# Interface substitutions in a minibinder against BLOC-1 subunit 5

The target is biogenesis of lysosome-related organelles complex 1 (BLOC-1) subunit 5 from *Elysia*, represented by this sequence: MIKSLVAAYLLIECKMSHKAENFVIQDYTFEEFQKRLGDLREVAKTILEKIANSDNLPSTKEENYTSCVQNLTDRINLLNEFASHLDKQRKELREKSKDTDDDEKKIEVMEAKSKLKTVEDFLDIIEAERKREDFYRKKATEKYMENYLEITKGKGSDSS

The starting design is a minibinder of 89 residues: MSKKEKALKLLDKFEKELLKGIKKGGMSKKVKKEAKKLIKKLRKEIKKPNPSKKKLRNLFKDLFIFLMQHRKSKKVRNVRLKTLIKAML

Co-folded model of the target and the binder:
């Protein structure tokens, strides 16, 4: 039962992926982020298949919970990396968004303000997702600890 | 030797190996400071007359996550972390 809940947490899709389809970022960093997120999602599917077919032995549980924590850690690191990229863009766009009396620059300022709002909205989404991922990572770590401590208490463990 | 003294000796050995691994991995001074901070918190709790098992458990979870984040030599660190957990919890 409890392993099913942890396994379900591994399939939490980043909301950023769906909104990113409409976000205009023309650089390789965004494309690389999407690719790496997809790769981590495929690893999560493999971990879930392994859990679904597991023998539920304590050593198997330990391996699976460790894999969950590793996957969630890699996802959090990816989110932090992309947030750092967006934060750089935010700083540049804030400078470009300063008001001006020059009519030609007013168009550029308006475009920068629109892009700035999009980048700030994505940063809010990433922060919420990072918090959610960290919550699940802590839960998976708790299950790792529970499993290990249960083994220690049941020492003469005849698992028959 | 008391259980507290044994645990502190295990923690000292764990700290030496962790910091050696951080150096060999070419990790930043920030990573080294984070490791020292976690170990300092753990040592402080162990030294209390009546250590909180809940606080120790939370500190071990933080340390486990730290090891996963910097897992260049995780097999060695994971084995020693388990020994620490067994001695303390």
């Amino acid at each position: 039962m409890i392993k099913s809940l942890v396994a379900a947490y591994l399939l939490i899709e980043c909301k950023m992926s769906h909104k990113a389809e409409n976000f205009v970022i023309q650089d390789y960093t965004f494309e690389e982020f999407q690719k790496r997120l997809g790769d981590l999602r495929e690893v999560a599917k493999t971990i879930l298949e392994k859990i679904a077919n597991s023998d539920n032995l304590p050593s198997t549980k330990e391996e699976n919970y460790t894999s969950c924590v590793q996957n969630l850690t890699d996802r959090i690191n990816l989110l932090n990396e992309f947030a750092s990229h967006l934060d750089k863009q935010r700083k540049e766009l804030r400078e470009k968004s300063k008001d001006t009396d020059d009519d030609e620059k007013k168009i550029e300022v308006m475009e920068a303000k629109s892009k700035l709002k999009t980048v700030e909205d994505f940063l809010d989404i990433i922060e919420a997702e990072r918090k959610r991922e960290d919550f699940y990572r802590k839960k998976a770590t708790e299950k790792y600890m529970e499993n290990y401590l249960e083994i220690t208490k049941g020492k003469g463990s005849d698992s028959s | 030797m008391s259980k507290k003294e044994k645990a502190l000796k295990l923690l000292d050995k764990f700290e030496k190996e962790l910091l050696k691994g951080i150096k060999k991995g070419g990790m930043s001074k920030k990573v080294k400071k984070e490791a020292k901070k976690l170990i300092k918190k753990l040592r402080k709790e162990i030294k209390k007359p009546n250590p909180s098992k809940k606080k120790l458990r939370n500190l071990f979870k933080d340390l486990f996550i730290f090891l996963m984040q910097h897992r260049k030599s995780k097999k060695v660190r994971n084995v020693r972390l388990k020994t620490l957990i067994k001695a303390m919890l």

The site is formed by two helical stretches of the target, one running from Glu62 to Asn77 and the other from Arg137 to Leu149. The binder faces them with its third and fourth helices and the adjoining loops. Each mutant is compared with its parent, the best design at that point. Nothing here rests on measurement: all structures and effects on binding are computed predictions.

## The C-terminus and the face of helix 3

With Leu89→Val, affinity for the target will probably fall sharply. Leu89, the binder's C-terminal residue, rests against target Leu149 in the parent, whereas the mutant cannot be placed reliably on the target. Valine is also hydrophobic, but it is shorter and branches closer to the backbone, so it may lack the reach this contact needs. Leucine stays.

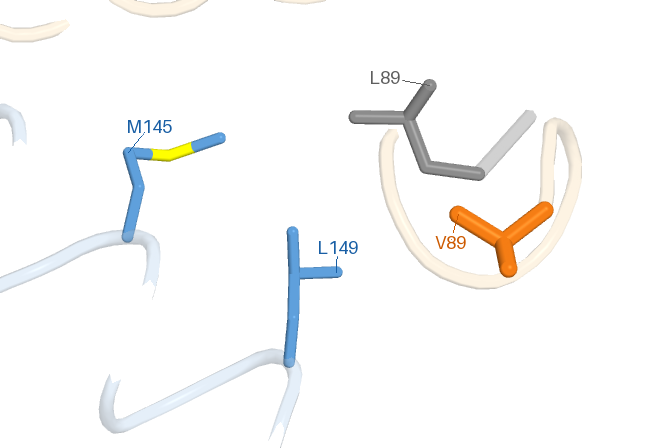
Leu89→Val laid onto the parent's pose near target Met145 and Leu149, with the old side chain gray, the new one orange and target residues blue. These views use one predicted model apiece and draw its polar contacts as dashes; the text follows the consensus of the predictions, so the two can differ.

Following Lys61→Arg, predicted affinity remains at about the parent's level. Lys61, on helix 3, lies against target Thr141, Glu142 and Met145. Arginine forms a salt bridge with target Glu142, but leaves Met145 and approaches the like charge of Lys138. Elsewhere, binder Arg57 picks up target Met145 while binder Ile85 loses it. The gains and losses plausibly cancel, and the substitution is not adopted.

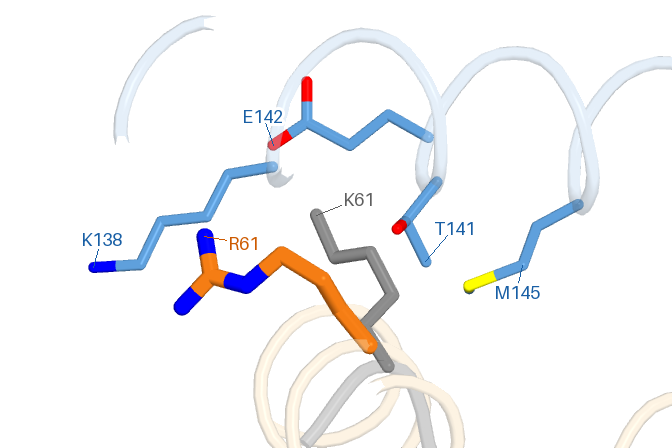
Lys61→Arg with target Lys138, Thr141, Glu142 and Met145.

Ile65→Tyr is predicted to make the binder hold the target far more weakly. Ile65, a turn further along helix 3, leans on target Arg137. No dependable arrangement of the complex emerges with tyrosine, so its contacts are unknown. One possibility is that the long, rigid ring cannot fit where the compact isoleucine sits. The parent is retained.

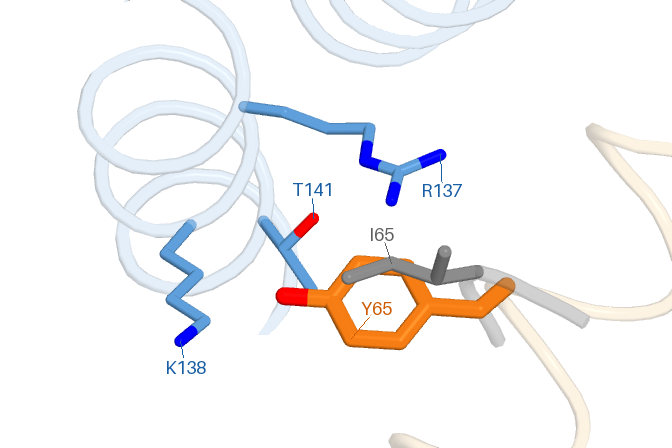
Ile65→Tyr beside target Arg137, Lys138 and Thr141.

The binder bearing Phe64→Leu is expected to engage the target much less tightly than the parent does. From helix 3, Phe64 spans both stretches of the site, touching target Val69 on one and Thr141 and Tyr144 on the other. The leucine mutant has no well-defined binding position. A smaller side chain without a flat ring probably bridges this gap poorly, and phenylalanine stays.

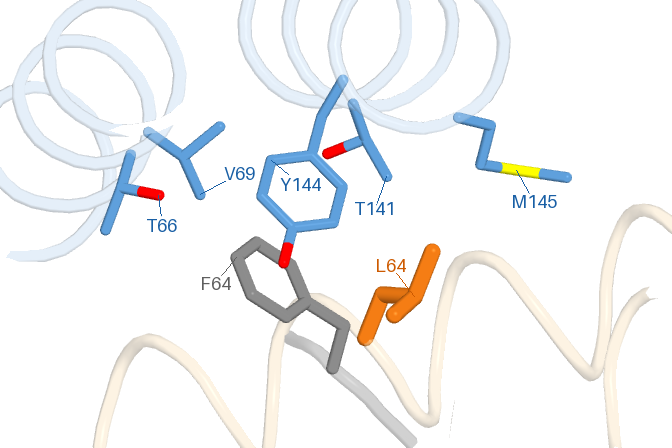
Phe64→Leu among target Thr66, Val69, Thr141, Tyr144 and Met145.

The modelled complex with Ile65→Asp is looser than the parent's. Aspartate keeps the contact with target Arg137, adds a salt bridge to it and forms a hydrogen bond with target Thr141. These interactions may not repay the cost of stripping water from a carboxylate, and aspartate is also a poor helix former. Together with the tyrosine result, this suggests a preference for a moderately sized nonpolar residue. Isoleucine is kept.

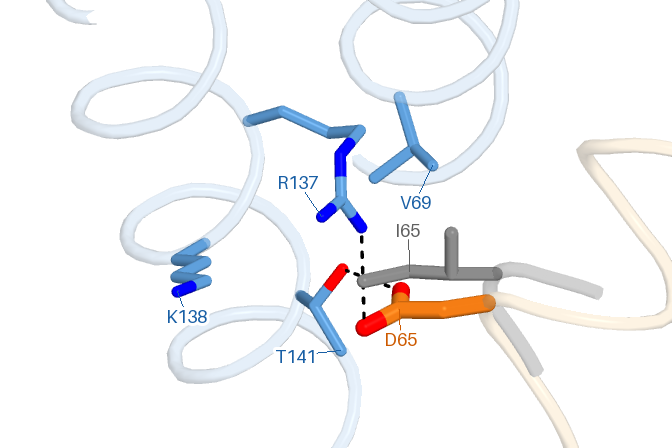
Ile65→Asp with target Val69, Arg137, Lys138 and Thr141.

The computed affinity of the Lys61→Glu mutant comes out ahead of the parent's. Glutamate lies against target Thr141, Glu142 and Met145, as lysine did, and binder Arg57 gains a contact with target Met145. The contacts do not readily explain the improvement: glutamate brings a like charge close to target Glu142, and the same Arg57 contact appeared with Lys61→Arg to no net benefit. Perhaps an acidic residue eases repulsion within this lysine-rich binder while preserving the packing. Lys61→Glu is carried forward in the new parent.

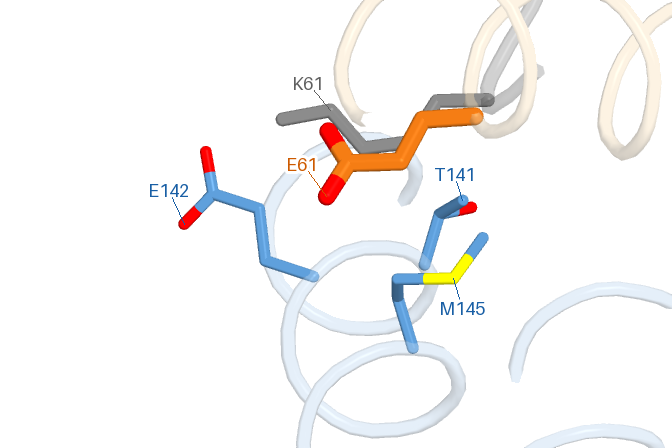
Lys61→Glu against target Thr141, Glu142 and Met145.

## The central contacts of helices 3 and 4

With Phe64→Arg, affinity is expected to drop steeply. The parent's ring sits against target Val69, Thr141 and Tyr144, but the mutant yields no trustworthy model of the complex. Arginine has ample length, so the likelier difficulty is that it puts a flexible, charged group into a largely nonpolar space. The substitution is dropped.

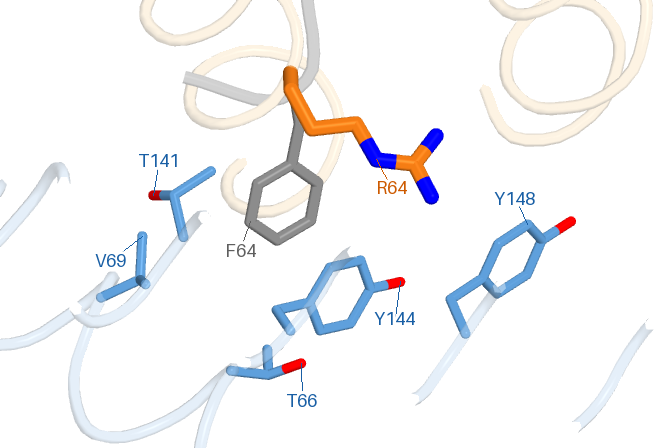
Phe64→Arg among target Thr66, Val69, Thr141, Tyr144 and Tyr148.

After Phe64→Tyr, predicted affinity is roughly maintained. Tyrosine preserves the ring's contacts with target Val69, Thr141 and Tyr144 and adds a hydrogen bond to target Thr66. The aromatic ring appears to be what matters, while the new bond may merely replace one made with water. The parent keeps phenylalanine.

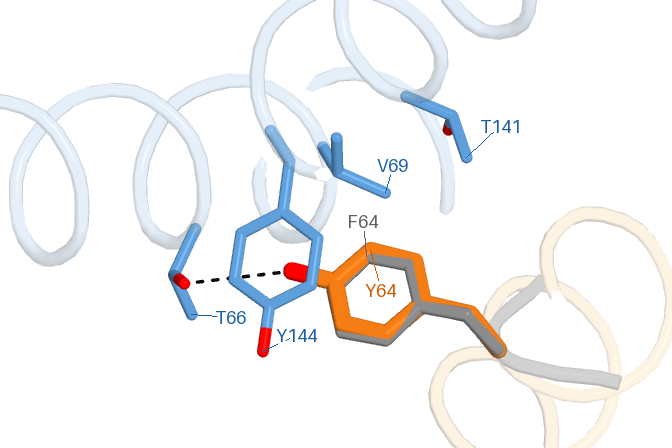
Phe64→Tyr with target Thr66, Val69, Thr141 and Tyr144.

Ile85→Met is predicted to make the binder grip the target better. Ile85, on helix 4, touches target Met145 and Tyr148, and methionine keeps the same partners. Next to it, binder Lys86 gains a backbone hydrogen bond to target Tyr148. The flexible, unbranched methionine suits a helix and may let this one settle more snugly against the target. Ile85→Met joins Lys61→Glu in the parent.

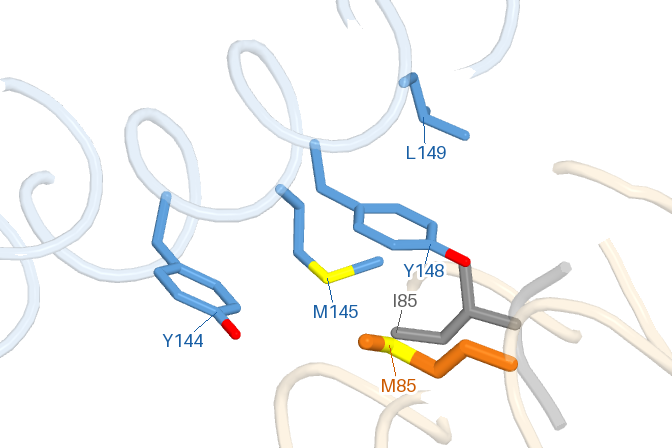
Ile85→Met beside target Tyr144, Met145, Tyr148 and Leu149.

In this new background, the binder bearing Phe64→Leu is computed to engage the target far less tightly than its parent. This time the contacts can be examined: leucine still touches target Tyr144 but loses Val69 and Thr141. That supports the inference that a ring is needed to span the site, even with the two adopted substitutions present. Phenylalanine again stays.

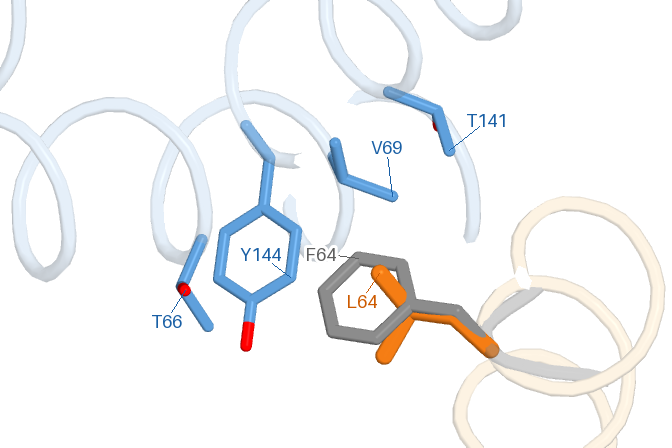
Phe64→Leu with target Thr66, Val69, Thr141 and Tyr144.

The complex formed with Met68→Phe is predicted to be looser than the parent's. Both side chains reach from helix 3 to target Thr66, Val69 and Gln70. In the mutant, binder Ile65 gains target Lys138, but the backbone hydrogen bond between binder Lys86 and target Tyr148 disappears. A rigid ring may shift the binder where methionine adapts to the surface. Methionine is retained.

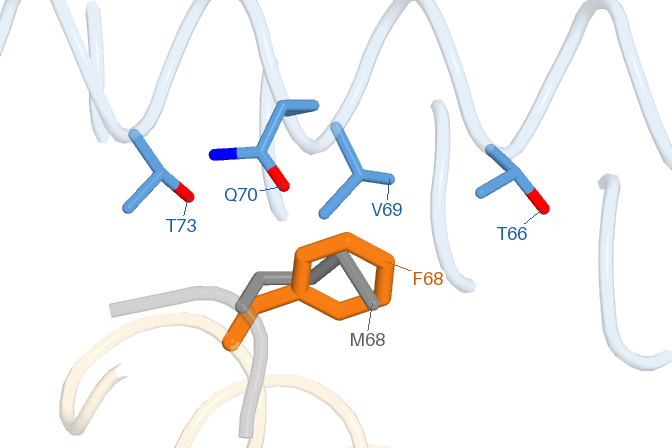
Met68→Phe against target Thr66, Val69, Gln70 and Thr73.

## Flanking helix positions and the loops

The predicted affinity of the Lys86→Ala mutant comes out about even with the parent's. This helix 4 residue meets target Tyr148 through a backbone hydrogen bond, which persists with alanine. The lysine side chain therefore seems to add little to the interface. With nothing gained, the parent is unchanged.

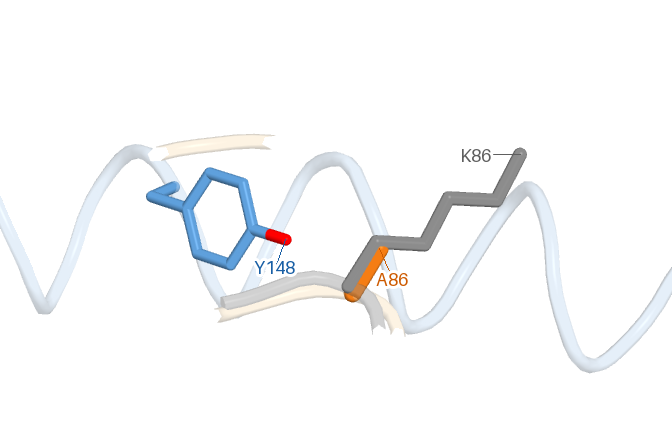
Lys86→Ala beside target Tyr148.

With Leu59→Ala, affinity is expected to decrease. Neither residue makes a lasting contact with the target from this position on helix 3, so the interface offers no direct explanation. Leucine may instead support the binder's own fold and help hold the binding helix in place. It is kept.

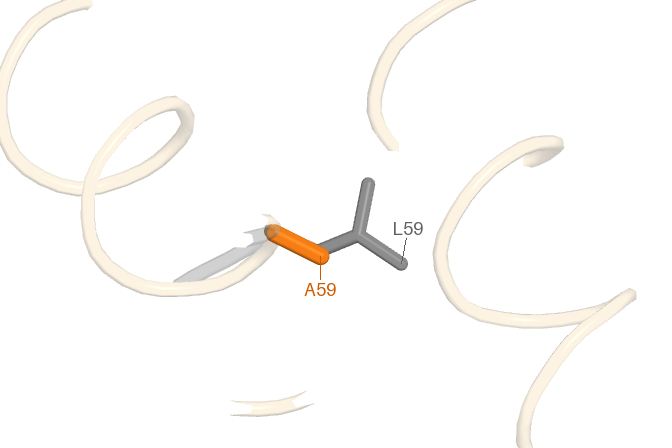
Leu59→Ala, with no target residue near enough to be drawn.

Following Leu89→Glu, computed affinity falls far below the parent's. The terminal residue leaves target Leu149 for Tyr148 and Thr152, forming a hydrogen bond with the tyrosine. Other contacts shift too: new hydrogen bonds reach target Gln70, but binder Arg57 loses target Leu149 and binder Ile65 loses target Thr141. Read alongside the valine mutant, this suggests that covering target Leu149 takes both reach and nonpolar character. Leucine stays.

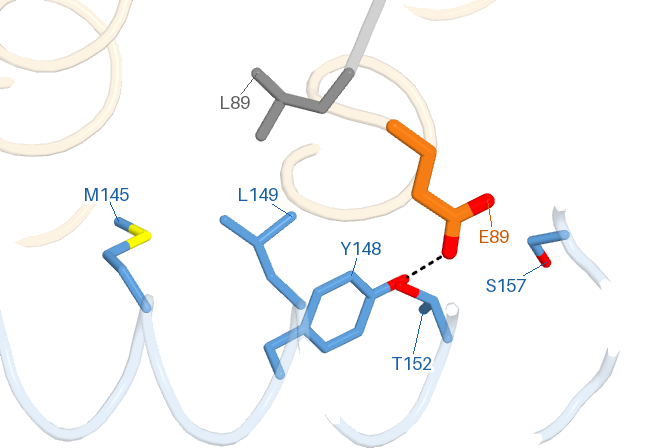
Leu89→Glu with target Met145, Tyr148, Leu149, Thr152 and Ser157.

Arg57→Met is predicted to weaken binding. In the parent, Arg57 extends from helix 3 across target Met145 and Leu149. Methionine keeps only the Leu149 contact, and although binder Phe60 now touches target Met145, this apparently does not compensate. Arginine's greater length may cover the patch better, despite its charged tip. The substitution is not adopted.

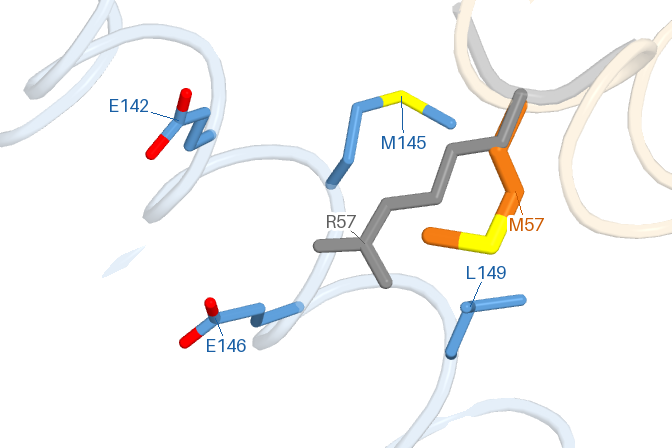
Arg57→Met near target Glu142, Met145, Glu146 and Leu149.

The binder bearing Glu61→Ala is expected to hold the target much less tightly than the parent does. Alanine reaches target Thr141 but not Glu142 or Met145, and the backbone hydrogen bond from binder Lys86 to target Tyr148 is lost. Removing the repulsion from target Glu142 evidently does not make up for this. Lysine, arginine and glutamate all extend further, which suggests that length matters at this position. Glutamate is retained.

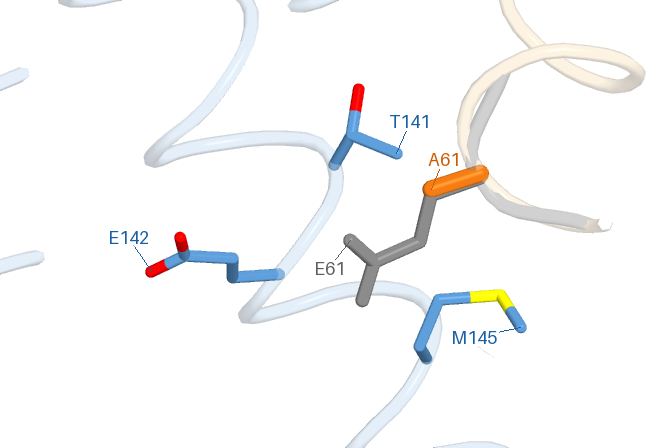
Glu61→Ala with target Thr141, Glu142 and Met145.

The modelled complex with Arg71→Gln is about as tight as the parent's. Arg71, in the loop after helix 3, touches target Gln70 and forms a salt bridge with target Asp74, while glutamine makes no persistent contact. New hydrogen bonds link binder Gln69 to target Arg137 and binder Arg77 to target Gln70. These may offset the loss, or the salt bridge may be worth little to begin with. The parent stands.

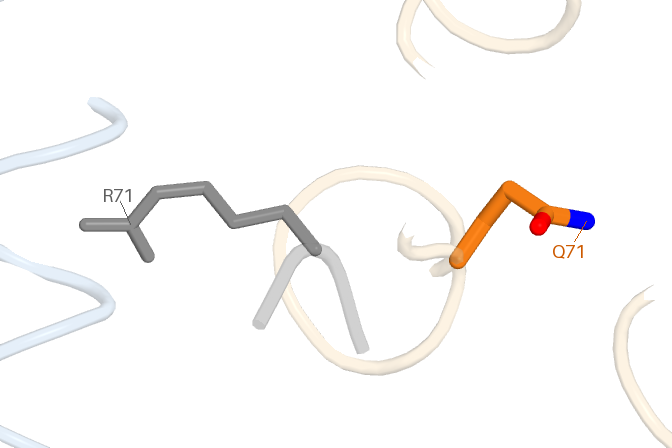
Arg71→Gln, with the parent laid onto the mutant's pose and no target residue close enough to be drawn.

## The interface as a whole

The best design carries Lys61→Glu + Ile85→Met and is predicted to bind far better than the starting design, through a confidently modelled interface.

Its sequence is: MSKKEKALKLLDKFEKELLKGIKKGGMSKKVKKEAKKLIKKLRKEIKKPNPSKKKLRNLFEDLFIFLMQHRKSKKVRNVRLKTLMKAML

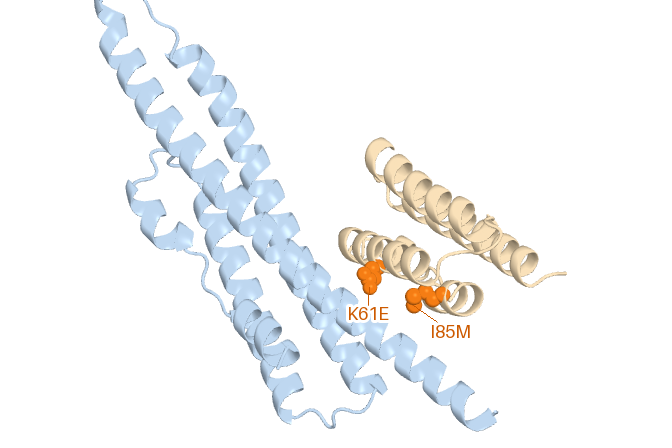
The whole final complex, with the target pale blue, the binder pale orange and the side chains of Lys61→Glu + Ile85→Met as orange spheres.

Against this target, the predictions favor an aromatic ring at binder position 64, either phenylalanine or tyrosine, spanning target Val69, Thr141 and Tyr144. Beside it they prefer a compact nonpolar isoleucine at 65 and a flexible methionine at 68. The target patch of Met145, Tyr148 and Leu149 is best served by binder side chains with reach: arginine at 57, methionine at 85 and leucine at 89. Glutamate is the best of the residues tried at binder position 61, despite the nearby target Glu142. Binder Leu59 is worth keeping although it makes no lasting target contact, whereas positions 71 and 86 tolerate glutamine and alanine, respectively.

The predictions argue against leucine or arginine at binder position 64, bulky rings at 65 or 68, acidic residues at 65 or 89, and short side chains at 61 or 89. Overall, they favor side chains that fit and cover the target's nonpolar surfaces over those that simply add a hydrogen bond or salt bridge.